# Mutating a minibinder against a PadR regulator

The target is the transcription regulator PadR N-terminal domain-containing protein from Actinomycetes.

Target sequence: MDVKTQQWLHGFLDFCLLGLIDAQRDYGRGLAERLARSGFGEIPGGTLYPALVRMERQGLIAASKEPSAAGPPRKYYETTAKGREAFHELVETWEQFKAAVEATVDGKAIPREAIARQATIRGGEATGREEAIRQDEPIGREGDWR

Starting binder: SRPMKVMGQINEFKDANPKDGGKIRKKAAKAVRAKRNGDSEATIAKRYAKLYAEIDKVAAKHGLSKKRANIIKAYMKFQVNLEVYFGDQ

Backbone model:
């Protein structure tokens, strides 16, 4: 799954990186490869390394340089106690959100008209649409939440 | 793909009424600050309770089911944690 396609919550890449590091300490290129195998596709270094810097600054991961038999030392990252606690809490709330979403999309559609009607009822400026029935959004979306 | 669809719907809810979205975000920000400050669990629970009450109020105002309100609460709780640990200051 492409990170750009998700257009998700701020920090979701950081959350996934923290999980990979918690599962197995690693260096930047190794993490990039593991993200790619996990369905994130190729993550640019200009996105990956600032996320690692942020997490290190926040005390969630710690870096160490380790000798390499075949080249220069590598900068490895591992979770701190704070990082492990953060990851546990994030997983807990992520699973709750994921379960709620799956229950909603499991064969039950939320009518798009209900969403549009709500926006219209809120004074008509909410979506910029007054199509109590008309909706310009893509057809075929399933599992509208309610 | 399914998470993207749900996220789009949540964003549509928040954007459909900017004042209500702003109230929800303000309550979420207080929960973020309380968690970042290391406030007591009782204080953090109060911040979540106020956030959830605001979500219920907005949901009721707009005719949303309890199920959808609970989805928004779960979303906002996860969002609070993402902001606590990964948000800029």
């Amino acid at each position: 799954m492409d990170v750009k396609t998700q257009q998700w919550l701020h920090g979701f890449l950081d959350f996934c990186l923290l999980g990979l590091i918690d599962a197995q300490r690693d260096y930047g290129r190794g993490l990039a490869e593991r993200l790619a195998r996990s369905g994130f596709g190729e993550i640019p270094g200009g996105t990956l390394y600032p996320a690692l810097v942020r997490m290190e600054r926040q005390g969630l991961i710690a870096a160490s340089k380790e000798p390499s038999a075949a080249g220069p030392p590598r900068k490895y990252y591992e979770t701190t106690a704070k990082g492990r606690e953060a990851f546990h809490e994030l997983v807990e709330t992520w699973e709750q959100f994921k379960a709620a979403v799956e229950a909603t999309v499991d064969g039950k559609a939320i009518p798009r008209e209900a969403i549009a009607r709500q926006a219209t009822i809120r004074g008509g400026e909410a979506t910029g649409r007054e199509e109590a029935i008309r909706q310009d959004e893509p057809i075929g979306r399933e599992g509208d939440w309610r | 793909s399914r998470p993207m669809k749900v996220m789009g719907q949540i964003n549509e809810f928040k954007d459909a009424n900017p004042k209500d979205g702003g109230k929800i975000r303000k309550k979420a920000a207080k929960a973020v600050r309380a968690k970042r400050n290391g406030d007591s669990e009782a204080t953090i629970a109060k911040r979540y309770a106020k956030l959830y009450a605001e979500i219920d109020k907005v949901a009721a105002k707009h005719g949303l089911s309890k199920k959808r309100a609970n989805i928004i609460k779960a979303y906002m709780k996860f969002q609070v944690n993402l902001e606590v640990y990964f948000g800029d200051q």

Every structure and binding outcome here is a computed prediction, not a measurement.

## Trial 1: M4L

Problem: Met4, in the binder's first helix, rests against target Trp8. Relative to the starting design, would M4L be expected to raise or lower binding?

Solution: Neither; predicted binding stays about the same. The binder shifts, but leucine still meets Trp8, suggesting that either hydrophobic side chain can serve. The starting design is kept.

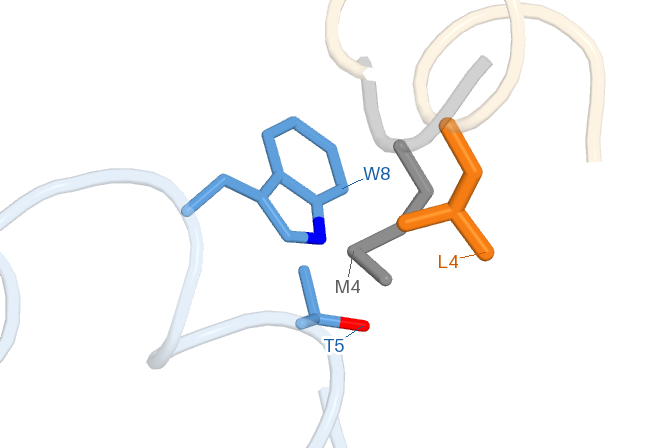
M4L near target Thr5 and Trp8, with the old binder overlaid on the new pose (old side chain gray, new orange, target residues blue). The close-ups each come from a single predicted structure, whose polar contacts are dashed; a bond that most other predictions lack is treated as absent in the text.

## Trial 2: F86H

Problem: Phe86, in the binder's fourth helix, nestles among target Gly11, Asp14, Phe15, Leu18, Met55, Leu60 and Leu90. If we make F86H, do we lose predicted affinity?

Solution: Yes, predicted affinity falls sharply. The binder moves, and histidine touches target Gly11 and hydrogen bonds to His10, with a backbone hydrogen bond to Arg54. These polar contacts probably cannot make up for leaving a largely hydrophobic pocket.

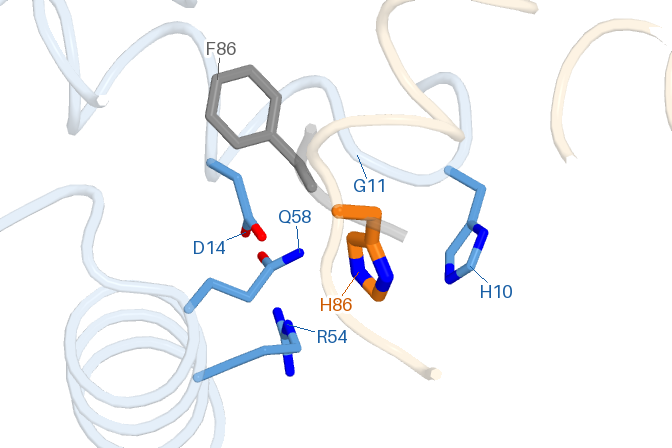
F86H near target His10, Gly11 and Arg54, with the old binder overlaid on the new pose.

## Trial 3: I72R and F78G

Problem: In the binder's fourth helix, Ile72 has no steady target contact, while Phe78 lies against target Phe12, Phe15, Leu90, Thr93 and Trp94. Is the I72R/F78G variant predicted to be the better binder?

Solution: No, it is predicted to be far worse, and it cannot be placed reliably on the target. Glycine probably empties an aromatic pocket and loosens the helix, though the new arginine may share the blame.

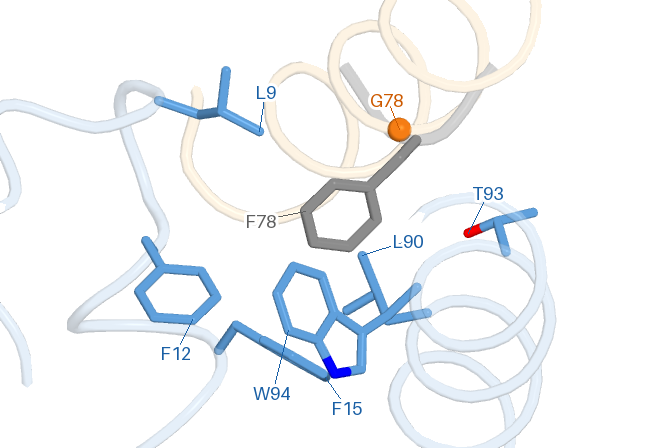
F78G near target Phe12, Phe15 and Trp94, with the variant overlaid on the earlier design's pose.

## Trial 4: Y85L

Problem: Binder Tyr85, in the fourth helix, touches target Leu60, Ala86 and Leu90 and hydrogen bonds to Glu89. Would Y85L be expected to raise or lower binding?

Solution: Lower it, by a large predicted margin. Leucine keeps the nonpolar partners in a shifted pose and trades the Glu89 bond for a backbone hydrogen bond to target Gln58. Binder Asn81 also parts from Glu89. These changes do not clearly explain so large a drop.

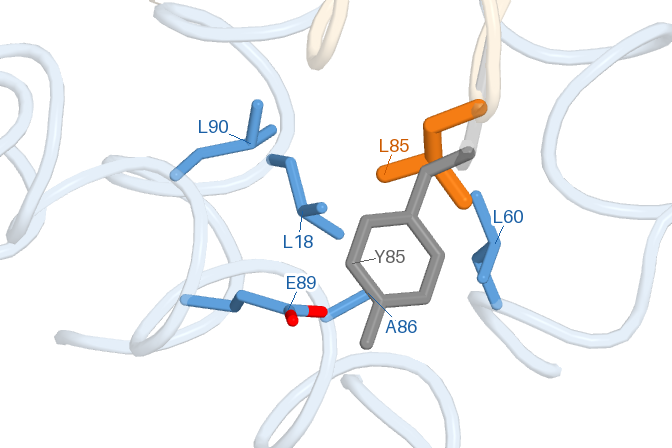
Y85L among target Leu60, Ala86, Glu89 and Leu90.

## Trial 5: D56S and I71V

Problem: Binder Asp56, in the third helix, makes no lasting target contact; Ile71, in the fourth, touches target Ala100 and Thr104. If we make D56S and I71V, do we lose predicted affinity?

Solution: No, we are predicted to gain it, and this becomes the best design so far. Ser56 has no steady partner either, while Val71 keeps target Ala100 and exchanges Thr104 for Val101. The smaller side chain may let the helices settle together better, but neither mutation is tested alone.

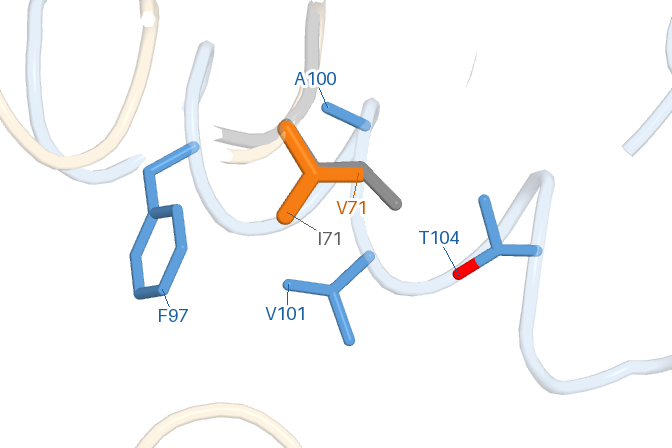
I71V near target Ala100, Val101 and Thr104, with the old binder overlaid on the new pose.

## Trial 6: N81K

Problem: Binder Asn81, in the fourth helix, touches target Glu89 and hydrogen bonds to Thr93. Is the N81K variant predicted to bind better than the best design so far?

Solution: No, it is predicted to be worse. Lysine forms a salt bridge with Glu89 and still touches Thr93, but without the hydrogen bond. A long, flexible side chain may be a poor trade for a short, well-placed amide, even with favorable charge.

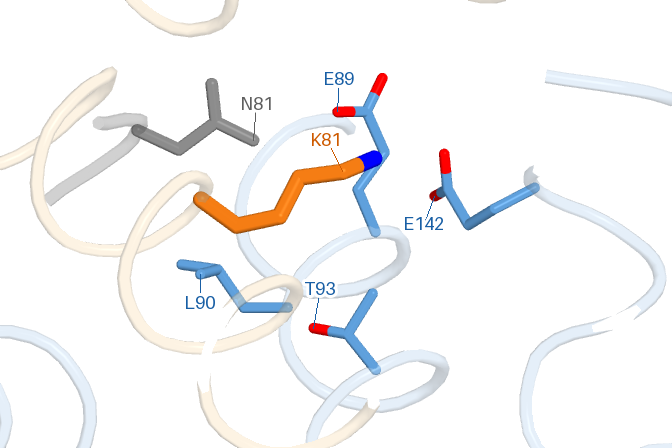
N81K beside target Glu89, Leu90 and Thr93.

## Trial 7: Y75L

Problem: Binder Tyr75, in the fourth helix, leans on target Leu9 and Phe97. Would Y75L be expected to raise or lower binding?

Solution: Lower it, according to the prediction. Leucine meets target Trp8 and Phe97, while the binder shifts and its Val6 and Val71 lose target Val101. Tyrosine's broad ring may help seat the surrounding interface.

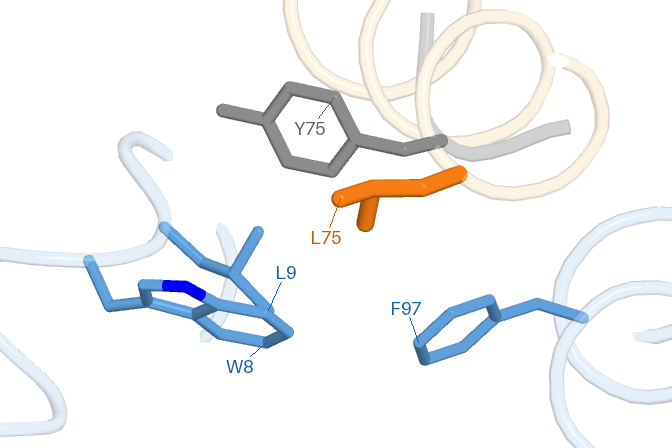
Y75L beside target Trp8, Leu9 and Phe97.

## Trial 8: K14L

Problem: Binder Lys14, in the first helix, has no consistent partner on the target. If we make K14L, do we lose predicted affinity?

Solution: No, predicted affinity rises, and K14L joins the best design so far. Leucine has no steady target contact either, so the effect is probably indirect. As the pose shifts, binder Pro3 gains target Trp94 and Phe97, binder Arg2 gains Val101, and binder Ile10 loses Phe97. Leucine may change how the first helix settles.

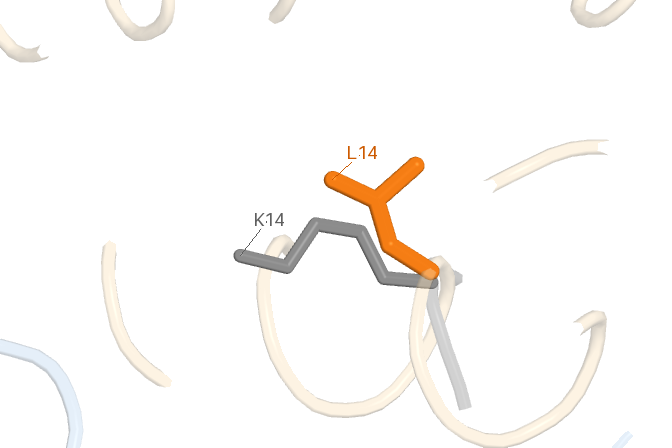
K14L, with the old binder overlaid on the new pose and no target residue close enough to draw.

## Trial 9: Y75H and L82F

Problem: In the binder's fourth helix, Tyr75 touches target Phe97, and Leu82 fits against target Gly11, Phe12, Phe15 and Leu90. Is the Y75H/L82F variant predicted to be the better binder?

Solution: No, its predicted binding is weaker. His75 keeps Phe97, but Phe82 retains only Gly11, and binder Asn81 loses its hydrogen bond to target Thr93. Phenylalanine may be too bulky here, although the more polar histidine could also contribute.

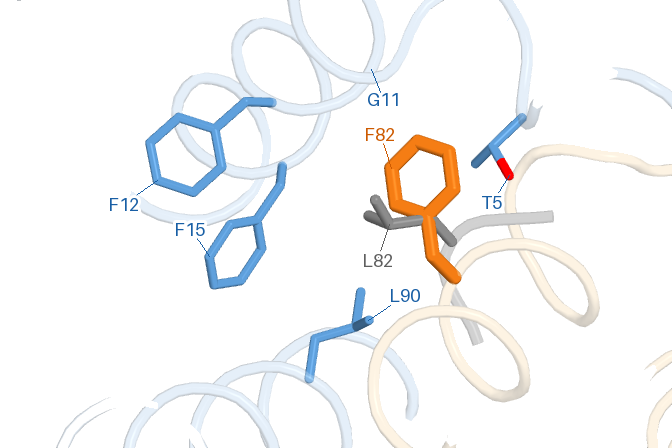
L82F near target Gly11, Phe12, Phe15 and Leu90.

## Trial 10: R2S and K5D

Problem: In the binder's first helix, Arg2 contacts target Val101 and Gly107, and Lys5 grazes target Glu137. Would R2S with K5D be expected to raise or lower binding?

Solution: Neither; modelled binding hardly changes, and the pair is not kept. Neither new residue holds a target contact, while binder Gln9 picks up target Lys108. The lost contacts seem minor or replaceable.

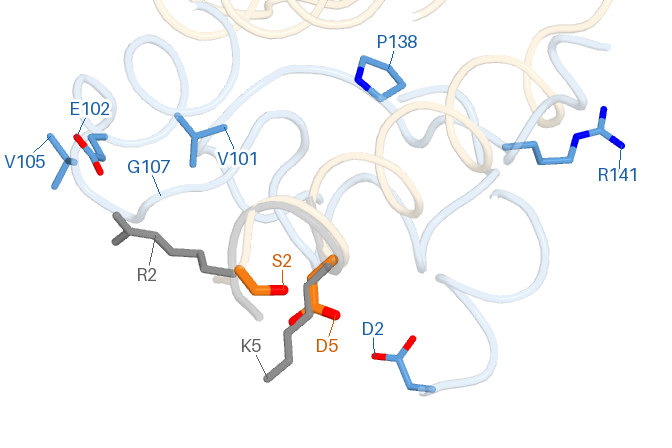
R2S and K5D with target Asp2, Val101, Gly107 and Arg141.

## Trial 11: A16R

Problem: Binder Ala16, in the first helix, sits against target Gln118 and Arg122. If we make A16R, do we lose predicted affinity?

Solution: No, predicted affinity holds about level, so the best design so far stands. Arginine finds no steady target partner, which suggests that alanine's contacts contribute little.

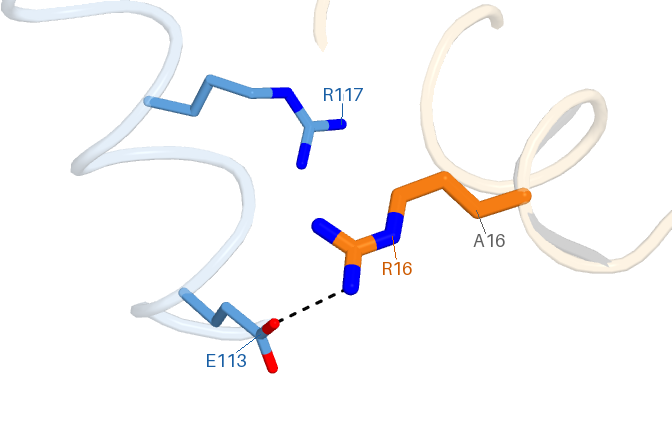
A16R near target Glu113 and Arg117, with the old binder overlaid on the new pose.

## Trial 12: K67N

Problem: Binder Lys67, in the fourth helix, only brushes target Ala103 and Thr104. Is the K67N variant predicted to be the better binder?

Solution: No, it is predicted to be comparable and is not adopted. Asparagine skims the same residues, so charge and length probably matter little at this edge.

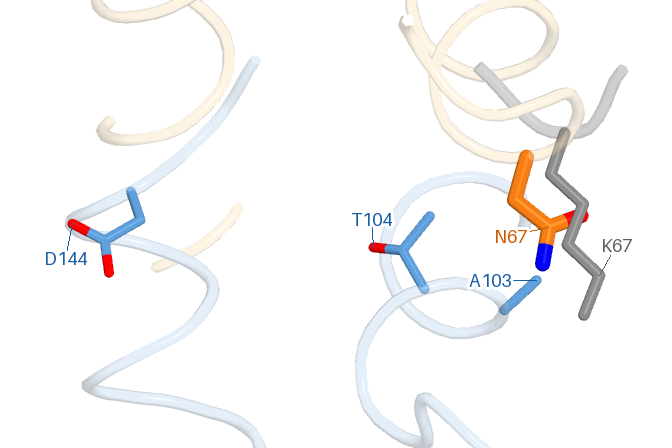
K67N near target Ala103, Thr104 and Asp144.

## Trial 13: A16L and H62Q

Problem: Binder Ala16 touches target Gln118 and Arg122, while His62, in the binder's third helix, lacks a steady target contact. Would A16L with H62Q be expected to raise or lower binding?

Solution: Neither; binding is expected to stay similar, and the pair is set aside. Leu16 loses alanine's contacts, and Gln62 gains a backbone hydrogen bond to target Arg146. Elsewhere, binder Gln89 bonds to target Gln58 as binder Met7 leaves target Phe12. Gains and losses may cancel.

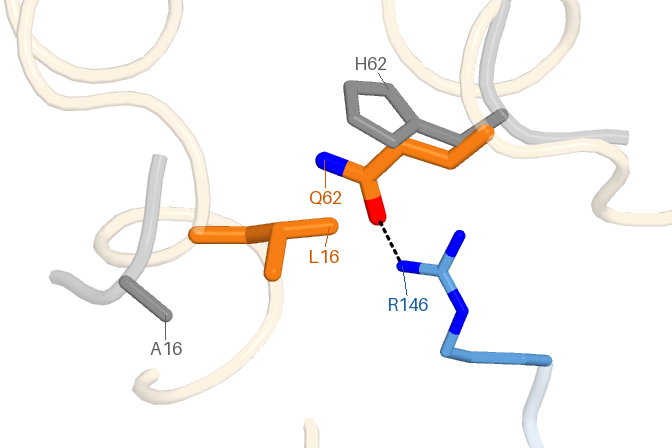
H62Q and A16L with target Arg146, the old binder overlaid on the new pose.

## Trial 14: F13Y and R68M

Problem: Binder Phe13, in the first helix, touches target Ile110 and Gln118. Binder Arg68, in the fourth, forms a salt bridge with target Asp106, lies against Pro111 and Trp145, and hydrogen bonds to the Trp145 backbone. If we make F13Y and R68M, do we lose predicted affinity?

Solution: No, computed affinity is roughly preserved, and the best design so far is unchanged. Tyr13 keeps Ile110, while Met68 trades arginine's contacts for target Ala109 and Ile110. Binder Ile10 also reaches Ile110. Nonpolar packing on this loop may offset the lost polar bonds.

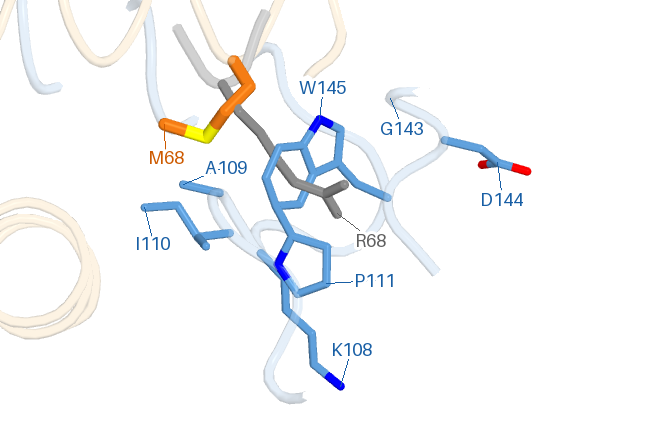
R68M near target Ala109, Ile110, Pro111 and Trp145.

## Trial 15: F86A

Problem: Binder Phe86 still fills the target pocket that includes Phe15, Leu18, Met55, Leu60 and Leu90. Is the F86A variant predicted to be the better binder?

Solution: No, it is predicted to be worse. Alanine reaches only target Gly11 and Asp14. As with histidine, the likely cost is lost contact with the hydrophobic lining.

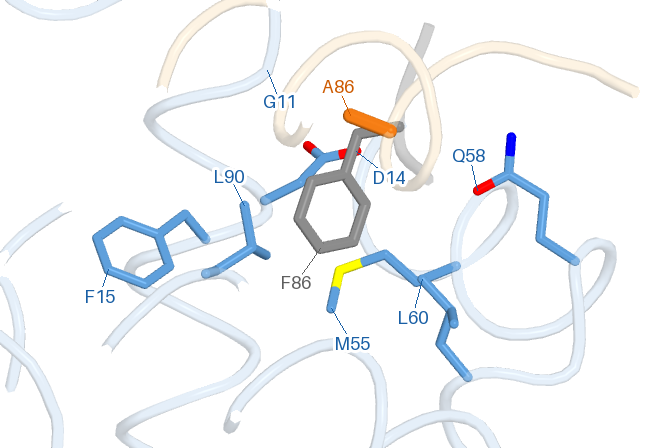
F86A among target Gly11, Asp14, Phe15, Met55 and Leu60.

## Trial 16: L82V and Y85V

Problem: Binder Leu82 contacts target Gly11, Phe12, Phe15 and Leu90. A turn along the helix, Tyr85 touches target Ala86 and Leu90 and hydrogen bonds to Glu89. Would L82V with Y85V be expected to raise or lower binding?

Solution: Neither; predicted binding is about equal, and the pair is not kept. Val82 retains Gly11 and Leu90, Val85 meets target Leu60, Ala86 and Leu90, and binder Phe86 gains a backbone hydrogen bond to target Gln58. Tyrosine's bond to Glu89 thus appears dispensable here. The contacts do not explain why this pair is tolerated when Y85L, in an earlier background, is not.

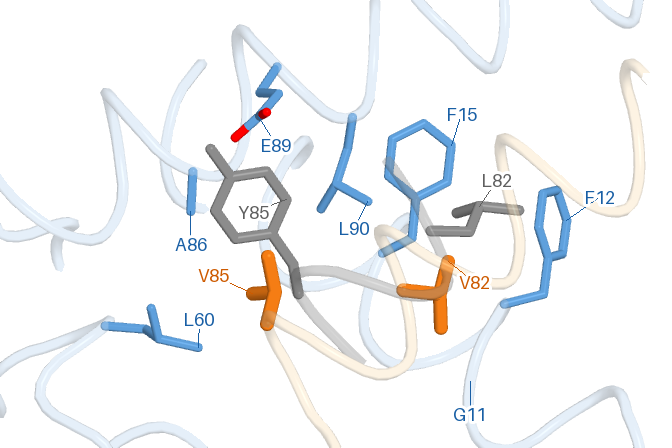
L82V and Y85V near target Gly11, Leu60, Ala86, Glu89 and Leu90.

## The final design

The best design overall comes from trial 8 and carries K14L, D56S and I71V. It is predicted to bind far better than the start, with a confidently modelled interface.

Final sequence: SRPMKVMGQINEFLDANPKDGGKIRKKAAKAVRAKRNGDSEATIAKRYAKLYAEISKVAAKHGLSKKRANVIKAYMKFQVNLEVYFGDQ

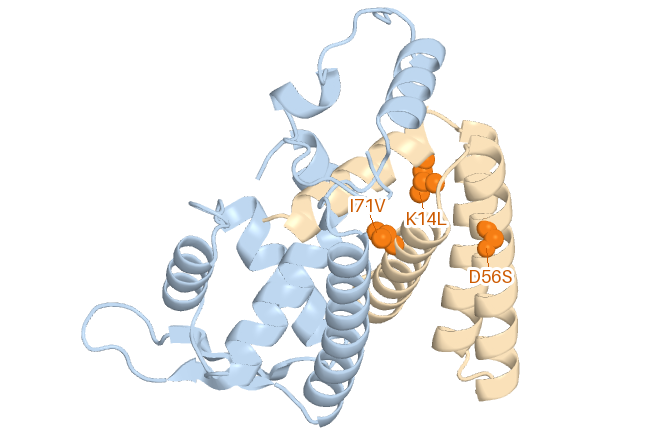
The final complex, with the target pale blue, the binder pale orange and the side chains changed by K14L, D56S and I71V as orange spheres.

## What does this target want from a binder?

The predictions favor a fourth helix that fits hydrophobic side chains against the target's helices: Phe86 in the pocket around target Leu18 and Met55, Phe78 against target Phe12, Phe15 and Trp94, and Tyr75 on target Phe97. Binder position 82 seems to suit an aliphatic residue, and position 81 an asparagine that bonds to target Thr93. Tyrosine is the safer choice at binder position 85, where replacements give mixed results.

They also favor binder Val71 together with Ser56, and Leu14, which shows that a position without direct contact can matter. Binder positions 2, 4, 5, 13, 16, 62, 67 and 68 tolerate the mutations tried, without clear gain.

For predicted affinity, avoid small or polar residues at binder position 86, leucine at 75 or 85, lysine at 81, and the pairs I72R/F78G and Y75H/L82F. An added salt bridge or hydrogen bond seems to count for less than preserving the fit of this hydrophobic core.